The target was UPF0102 protein UV60_C0026G0007, from the unclassified Parcubacteria group.

Target sequence: MYHRDEMAQYQHIAIGQLGEKIAQKYLENRKFRFIERNFRKKWGELDIVMQKDDVLHFIEVKAGSFHDSVPKDGEESYRPEDHMHFHKKTRMKRIIQSYLLEKQISPQQEWTIDLVVVHINIDTKKAHVHILENIILD

Starting nanobody, numbered sequentially along the chain: EVQLQASGGGLVQAGGSLRLSCAASRSISSINVMGWYRQAPGKQRELVASITSFGDTNYPDSVKGRFAISRDNAENTVYLQMNSLKPEDTAVYYCNTMMLGGRSFWGQGTQVTVSS

Co-folded model of the target and the binder:
Amino acid sequence: MYHRDEMAQYQHIAIGQLGEKIAQKYLENRKFRFIERNFRKKWGELDIVMQKDDVLHFIEVKAGSFHDSVPKDGEESYRPEDHMHFHKKTRMKRIIQSYLLEKQISPQQEWTIDLVVVHINIDTKKAHVHILENIILD
Amino acid sequence: EVQLQASGGGLVQAGGSLRLSCAASRSISSINVMGWYRQAPGKQRELVASITSFGDTNYPDSVKGRFAISRDNAENTVYLQMNSLKPEDTAVYYCNTMMLGGRSFWGQGTQVTVSS
Repeated sequence: MYHRDEMAQYQHIAIGQLGEKIAQKYLENRKFRFIERNFRKKWGELDIVMQKDDVLHFIEVKAGSFHDSVPKDGEESYRPEDHMHFHKKTRMKRIIQSYLLEKQISPQQEWTIDLVVVHINIDTKKAHVHILENIILD
Repeated sequence: EVQLQASGGGLVQAGGSLRLSCAASRSISSINVMGWYRQAPGKQRELVASITSFGDTNYPDSVKGRFAISRDNAENTVYLQMNSLKPEDTAVYYCNTMMLGGRSFWGQGTQVTVSS
């Protein structure tokens, strides 16, 4: 049984999960093969791990939502660099190493990091997806 | 480019110990996994120990409990302590660093021979 406050919380959580499902499907249609999701350690997590050709892809998903009623002239532009700030990059560095180590990934295995941005229109339930490939963690 | 220099191999009797060292020619980046691999004649090269830049380690069952990997980031060096050595551990041991984007570098091997 839902209360209005619980419905709002449920929808918020579902947006993030929906974003990951949308990203995975979008990438599968682009010949990425699913390996694993939600690889987690106490210091971080990997959203999705996929393979395309001979390259292992660590996929970070950023999902957001919007309404048609919000004027676009007044909207703040989302910039991918705002998501990949210093502390996020540090957690990514460690969790990727954890994956390589635990799965005993071959040193010959090429890998890369992609950021998938999913914008979900809550009114229409449609989504726009774009990929920022080959993120550098410096 | 990183050059890796492995050393410390030799001849030892079964049950003995050896410590291998692998020194890097320059500071190792903040994102890398270093490892020790071995290759016996006629066999494929196999992992025996790996360590992250954060100090997390992993071992295959064949050496777990007998081998210990460690690293000294200040000295750009990784070590492999090998205890309770068996003749089946006889191989050329190589160190490797796996860096950002899957680029990797190998050291020259060091021979370990365990006699019965």

Every structure and binding outcome here was predicted by computer, and none was measured.

## Mutant 1: binder positions 32 and 100

We began with phenylalanine in place of Asn32 in CDR1 and serine in place of Leu100 in CDR3. The asparagine had grazed target Gln97, and the leucine had rested against target Trp111.

Predicted binding was essentially unchanged, so the starting design remained our running best, the incumbent. The new ring lay against target Lys93, Ile96, Gln97 and Trp111, but the serine made little contact, and binder Ile31 and Val33 lost packing. Gains and losses may have cancelled.

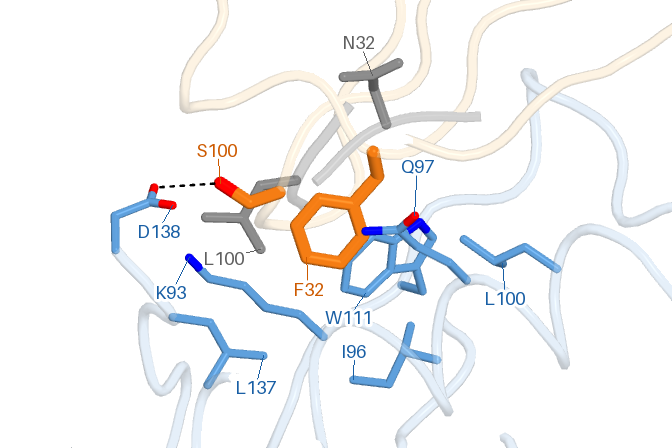
Phenylalanine in place of Asn32 and serine in place of Leu100 near target Lys93, Gln97 and Trp111, with old side chains gray, new ones orange and target residues blue. Throughout, dashed lines are the polar contacts of just the one model drawn; the text counts only contacts that most of the models share.

## Mutant 2: binder positions 54 and 57

In CDR2 came leucine in place of Phe54, which had leaned on target Arg94 and Gln97, and serine in place of Thr57, which had brushed target Leu101.

Predicted binding was sharply reduced, and the nanobody could not be placed reliably. Perhaps the flat ring suited those long target side chains better than branched leucine, though the serine may also have mattered.

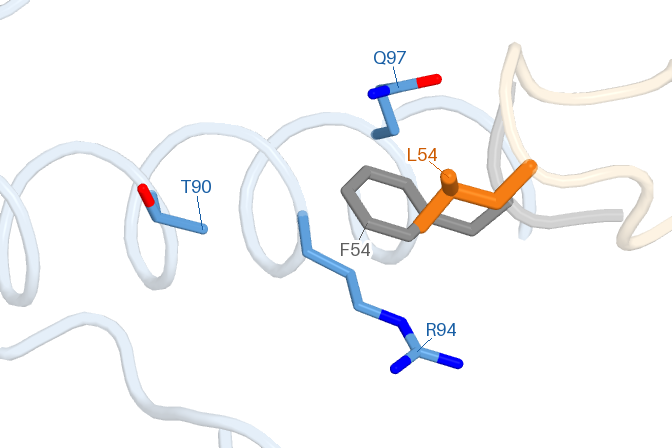
Leucine in place of Phe54, beside target Thr90, Arg94 and Gln97.

## Mutant 3: binder positions 54 and 56

Next were tyrosine in place of Phe54, the ring on target Arg94 and Gln97, and glutamate in place of Asp56. The aspartate had touched target Trp43 and formed a salt bridge with Arg94.

This mutant scored above the start and became the incumbent. Tyrosine preserved the ring's contacts. Glutamate stayed against Trp43 but traded the salt bridge for a hydrogen bond to target Ser98. Its extra reach may have helped, although neither replacement was tested alone.

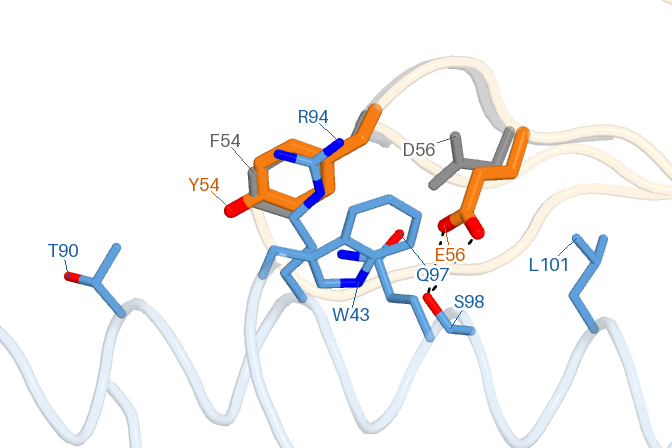
Tyrosine in place of Phe54 and glutamate in place of Asp56, among target Trp43, Arg94, Gln97 and Ser98.

## Mutant 4: binder positions 53 and 56

Here we had glutamine in place of Ser53 and leucine in place of Glu56. The serine had hydrogen-bonded to target Gln97 through backbone and side chain, while the glutamate had engaged target Trp43 and Ser98.

The pair was expected to hurt badly, and no dependable complex emerged. Leucine's side chain cannot hydrogen-bond, and glutamine may have been too long for the serine's role.

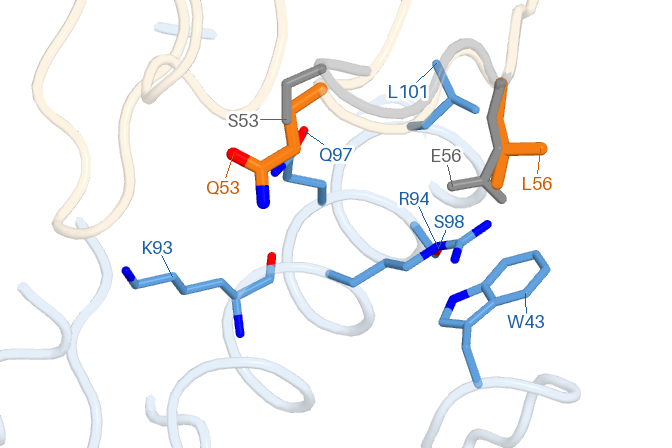
Glutamine in place of Ser53 and leucine in place of Glu56, overlaid on the incumbent's pose near target Trp43, Gln97 and Ser98.

## Mutant 5: binder positions 30 and 54

This mutant carried leucine in place of Ser30, whose backbone had hydrogen-bonded to target Gln97, and glycine in place of Tyr54, which had covered target Arg94 and Gln97.

It scored far below the incumbent, with its position on the target uncertain. Glycine removed the ring's packing surface and may also have loosened the loop.

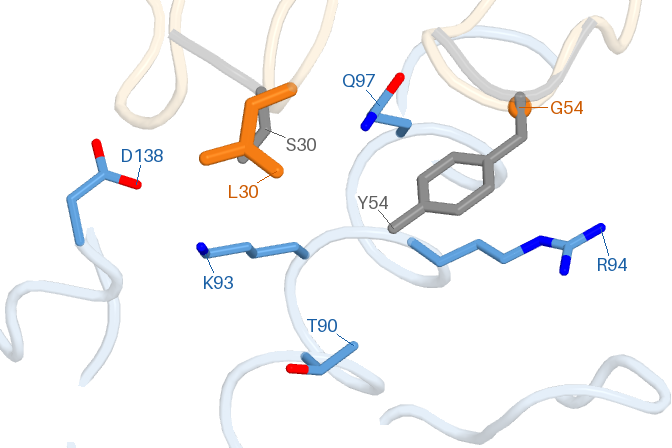
Leucine in place of Ser30 and glycine in place of Tyr54, overlaid on the incumbent's pose near target Lys93, Arg94 and Gln97.

## Mutant 6: binder positions 50 and 56

Then came aspartate in place of Ser50, at the edge of target Leu101, and methionine in place of Glu56, the partner of target Trp43 and Ser98.

These were predicted to impair binding severely, leaving no trustworthy arrangement to inspect. A charge beside hydrophobic leucine could have been costly, as could giving up the bond to Ser98.

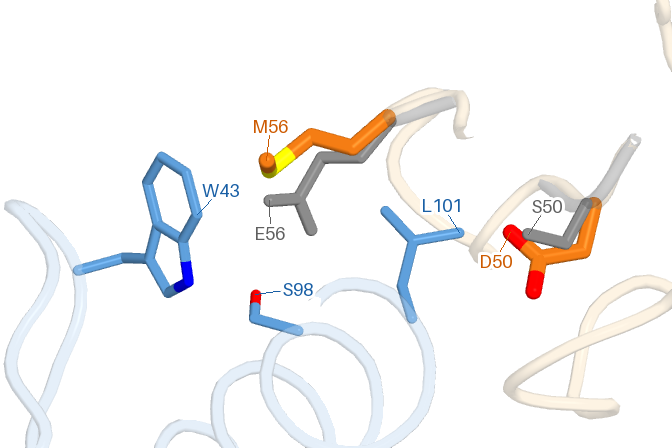
Aspartate in place of Ser50 and methionine in place of Glu56, overlaid on the incumbent's pose near target Trp43, Ser98 and Leu101.

## Mutant 7: binder positions 32 and 57

The replacements were aspartate in place of Asn32 and glycine in place of Thr57. The old residues had only skimmed target Gln97 and Leu101, respectively.

Predicted binding was greatly reduced. Those light contacts persisted, but binder Glu56 lost its hydrogen bond to target Ser98. A flexible glycine next door might have unsettled it, though the contacts hardly explained so large a drop.

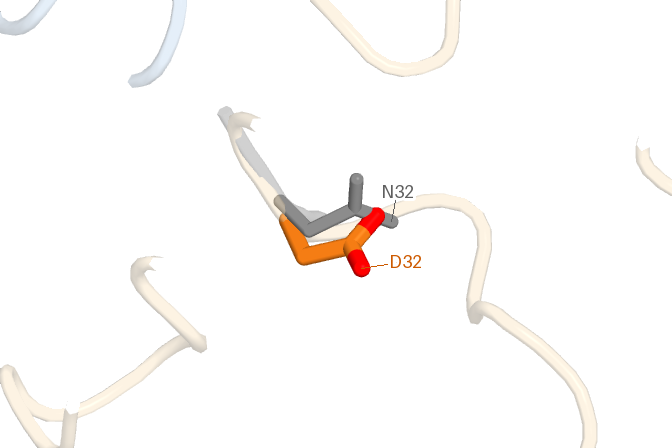
Aspartate in place of Asn32, with no target residue near enough to draw.

## Mutant 8: binder positions 56 and 102

Alanine in place of Glu56 came with leucine in place of Gly102. The glutamate had met target Trp43 and Ser98, and the CDR3 glycine had sat lightly by target Pro107, Gln109, Glu110 and Trp111.

This was expected to be a much weaker binder, and it found no convincing fit. Alanine could not supply the glutamate's hydrogen bond, and leucine may have crowded CDR3.

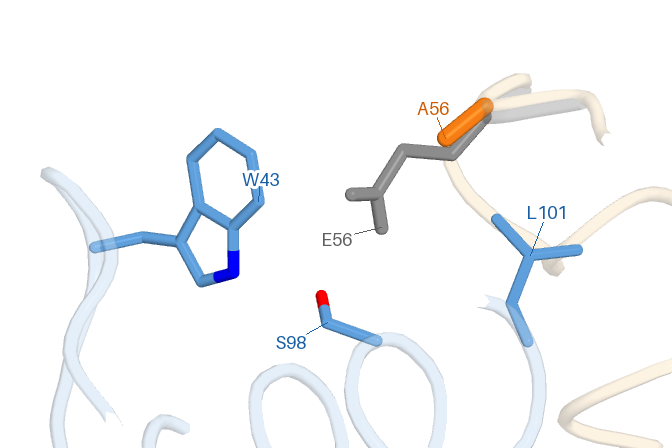
Alanine in place of Glu56, overlaid on the incumbent's pose near target Trp43, Ser98 and Leu101.

## Mutant 9: binder positions 54 and 56

Phenylalanine in place of Tyr54 restored the original ring at the contact with target Arg94 and Gln97. Alongside it was serine in place of Glu56, which had reached target Trp43 and Ser98.

The mutant scored below the incumbent. The ring kept its partners and added Trp43, but serine merely grazed target Leu101. Its short reach was a plausible cause.

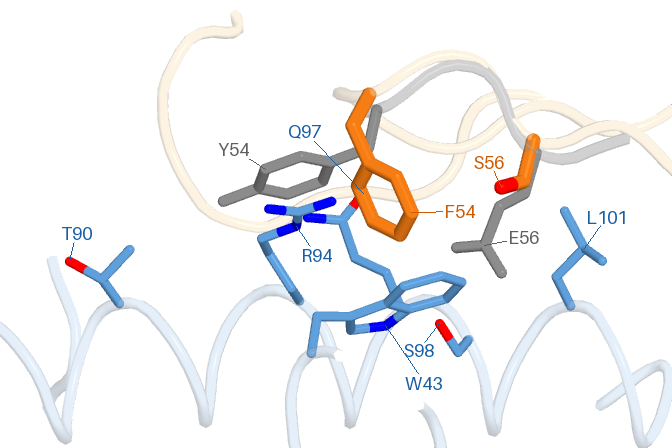
Phenylalanine in place of Tyr54 and serine in place of Glu56, with target Trp43, Arg94, Gln97 and Ser98.

## Mutant 10: binder positions 33 and 51

Next we saw tyrosine in place of Val33, which had nestled against target Gln97 and Leu100, and valine in place of Ile51, which had scarcely met target Leu101.

The combination was expected to hurt greatly, and its docking was unresolved. Tyrosine may have been too bulky for the valine's space against the target helix.

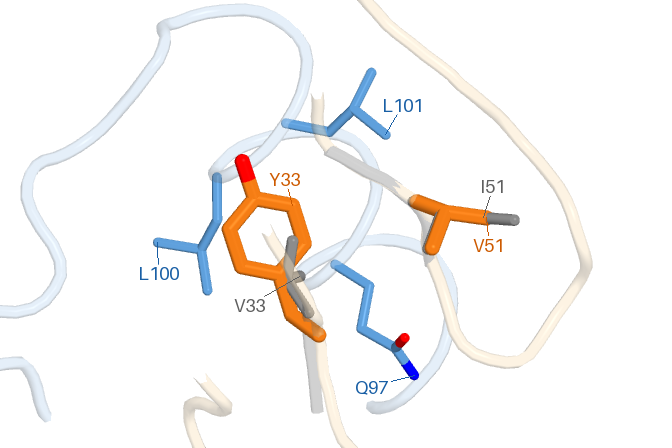
Tyrosine in place of Val33 and valine in place of Ile51, near target Gln97, Leu100 and Leu101.

## Mutant 11: binder positions 50 and 102

This one had threonine in place of Ser50 and aspartate in place of Gly102. Both old residues had made glancing contacts, serine with target Leu101 and glycine with target Pro107 and Gln109 through Trp111.

It scored far below the incumbent, without a credible bound structure. The aspartate might have repelled target Glu110, or threonine's added methyl group might not have fitted.

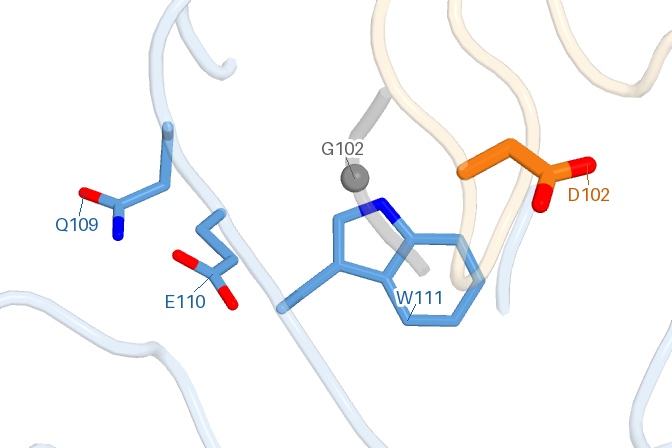
Aspartate in place of Gly102, overlaid on the incumbent's pose near target Gln109, Glu110 and Trp111.

## Mutant 12: binder positions 53 and 100

Aspartate in place of Ser53 was paired with isoleucine in place of Leu100. The serine had hydrogen-bonded to target Gln97, and in this incumbent the leucine only brushed target Trp111 and Asp138.

Predicted binding was reduced. Yet aspartate kept the bonds to Gln97, and isoleucine still grazed Trp111, so the contacts offered no clear explanation.

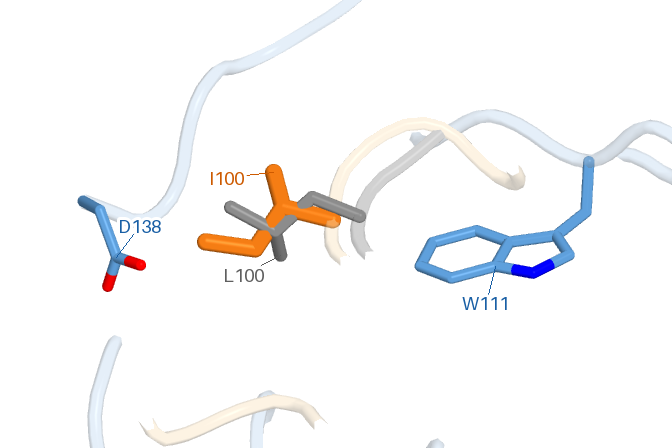
Isoleucine in place of binder Leu100, beside target Trp111 and Asp138.

## Mutant 13: binder positions 29 and 102

We then had threonine in place of Ser29, which had skimmed target Asp138, and leucine in place of Gly102, which had bordered target Pro107 and Gln109 through Trp111.

These were predicted to impair binding. Threonine made no lasting contact, and leucine retained only a light touch on Trp111. Perhaps CDR3 needed glycine's small size or backbone freedom.

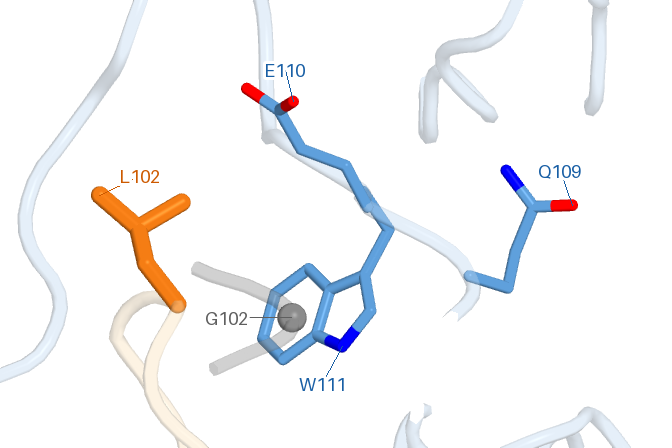
Leucine in place of Gly102, beside target Gln109, Glu110 and Trp111.

## Mutant 14: binder positions 52 and 104

Aspartate in place of Thr52 accompanied leucine in place of Ser104. The threonine had pressed against target Gln97 and Leu101. The serine had rested on target Pro107 and hydrogen-bonded to its backbone.

The mutant was expected to be a far weaker binder, and no reliable placement was found. Burying a charge beside Leu101 and removing the serine's hydroxyl were both plausible penalties.

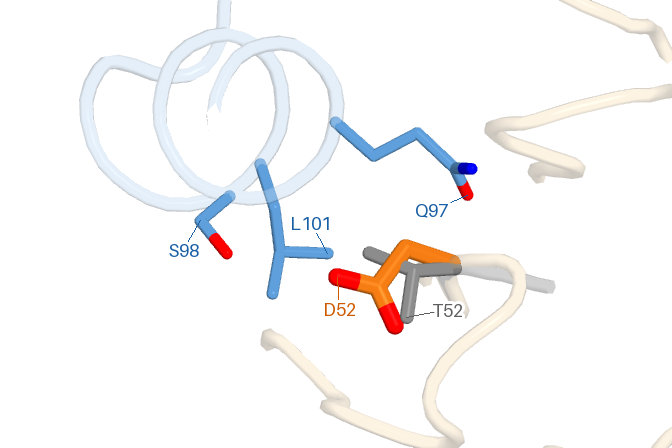
Aspartate in place of Thr52, overlaid on the incumbent's pose near target Gln97, Ser98 and Leu101.

## Mutant 15: binder positions 31 and 54

Here were phenylalanine in place of Ile31 and phenylalanine in place of Tyr54. The isoleucine had lain against target Lys93 and Trp111, and the tyrosine against target Arg94 and Gln97.

Predicted binding was improved, making this the incumbent. Binder Phe31 spread across target Lys93, Ile96, Gln97, Leu100 and Trp111, while binder Phe54 added target Trp43. Binder Glu56 gained packing against target Ser98 and Leu101, and binder Leu100 against target Leu137. The ring at 31 probably filled a largely hydrophobic patch better, though its share of the gain was not isolated.

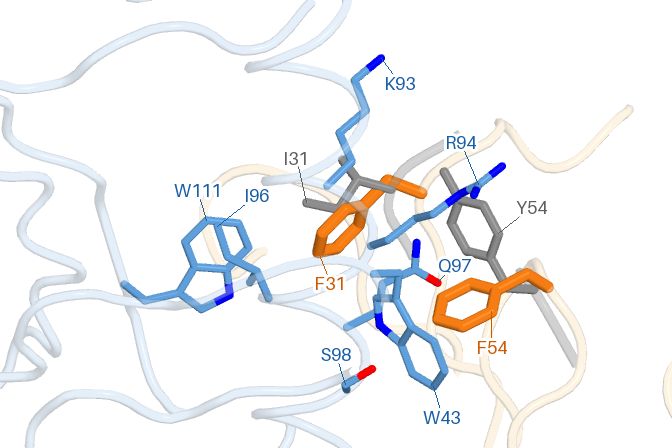
Phenylalanine in place of both Ile31 and Tyr54, among target Trp43, Lys93, Arg94, Ile96, Gln97 and Trp111.

## Mutant 16: binder positions 32 and 53

Glycine in place of Asn32 came with methionine in place of Ser53. The asparagine had brushed target Gln97, and the serine had hydrogen-bonded to it.

This scored below the incumbent. Methionine lay against Gln97 and kept the backbone bond, but the side-chain bond disappeared. Binder Ser30 also lost its bond to Gln97, and binder Phe31 its packing against target Lys93 and Ile96, suggesting that CDR1 had shifted.

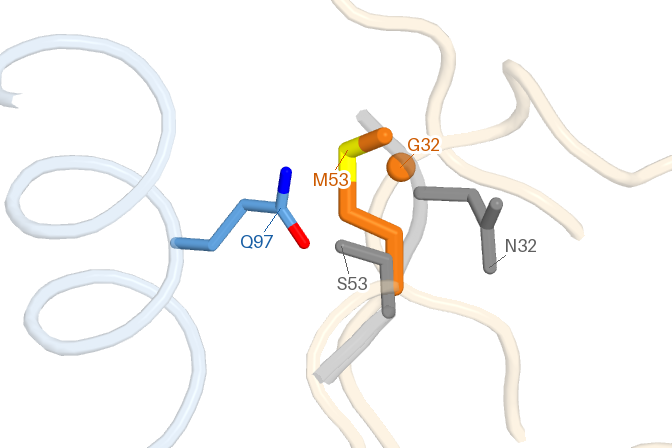
Glycine in place of Asn32 and methionine in place of Ser53, around target Gln97.

## Mutant 17: binder positions 31 and 53

Next came threonine in place of Phe31, which had covered the target patch around Ile96 and Trp111, and alanine in place of Ser53, the hydrogen-bond partner of target Gln97.

The pair was expected to hurt. Threonine packed only against target Lys93, and alanine kept only the backbone bond. Binder Phe54 and Glu56 also lost some packing, while binder Leu100 traded target Asp138 for Trp111. Both the missing ring and the missing serine hydroxyl may have contributed.

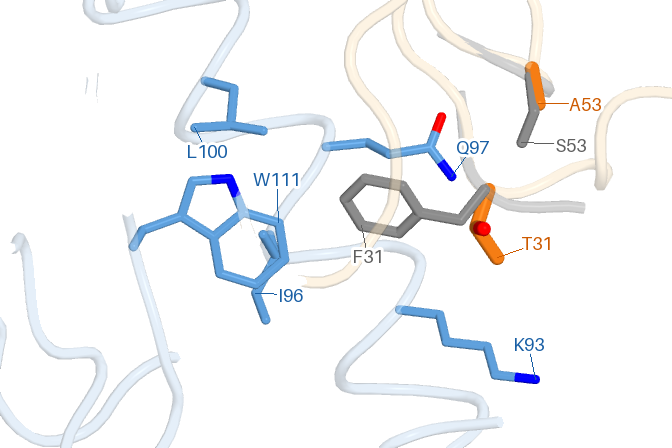
Threonine in place of Phe31 and alanine in place of Ser53, with target Lys93, Ile96, Gln97 and Trp111.

## Mutant 18: binder positions 31 and 52

This mutant had glutamate in place of Phe31, the ring against target Ile96, Leu100 and their neighbors, and arginine in place of Thr52, which had sat against target Gln97 and Leu101.

Predicted binding was drastically reduced, with no well-defined complex. Both replacements brought charges toward hydrophobic surface, and arginine probably lacked room as well.

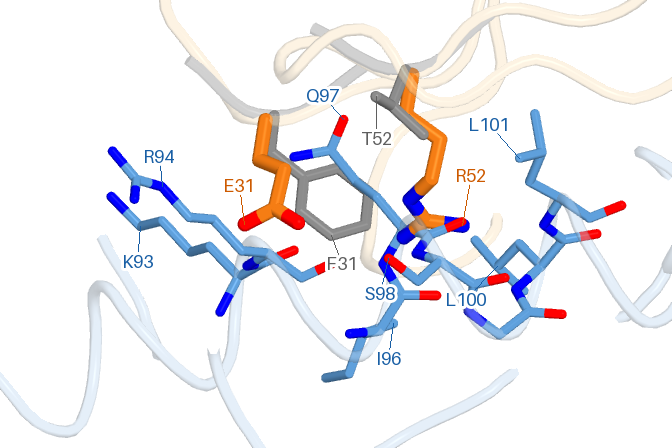
Glutamate in place of Phe31 and arginine in place of Thr52, overlaid on the incumbent's pose near target Ile96, Gln97, Leu101 and Trp111.

## What the predictions favored

The best design was mutant 15, expected to be a much stronger binder than the start. It carried phenylalanine in place of Ile31 and glutamate in place of Asp56, with position 54 back at its original phenylalanine.

Final sequence: EVQLQASGGGLVQAGGSLRLSCAASRSISSFNVMGWYRQAPGKQRELVASITSFGETNYPDSVKGRFAISRDNAENTVYLQMNSLKPEDTAVYYCNTMMLGGRSFWGQGTQVTVSS

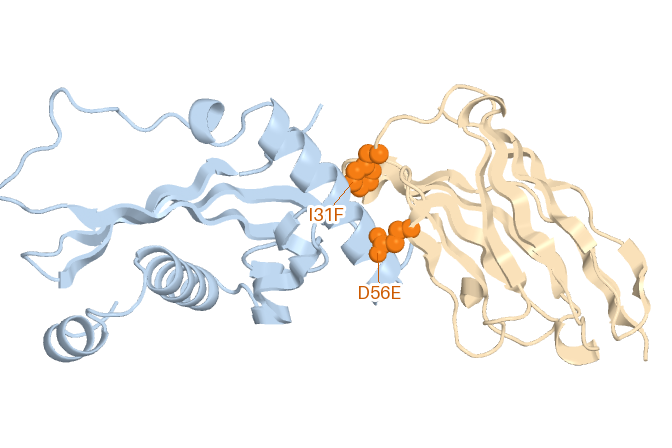
The whole final complex, with the target pale blue, the binder pale orange and the changed side chains, Phe31 and Glu56, as orange spheres.

So what did this target want? Along its helix, the predictions favored aromatic rings on either side of target Gln97: binder Phe31 toward target Ile96, Leu100 and Trp111, and phenylalanine or tyrosine at 54 against target Arg94. Gln97 itself hydrogen-bonded to binder Ser53 and the backbone of binder Ser30, with compact binder Val33 and Thr52 alongside. At 56 they favored glutamate, reaching target Trp43 and Ser98 despite the like charge of target Glu102 nearby.

Binder Asn58 held target Leu101, while binder Tyr37, Asn96, Met98, Ser104 and Trp106 surrounded target Pro107. Of these, only Ser104 was ever varied, so their preferences remained largely untested.

The predictions disfavored mutants that removed either ring, put bulk at binder position 33, brought charge to 31, 50 or 52, or replaced Ser53, Glu56 or Gly102. Because replacements always came in pairs, each of those preferences remained an inference.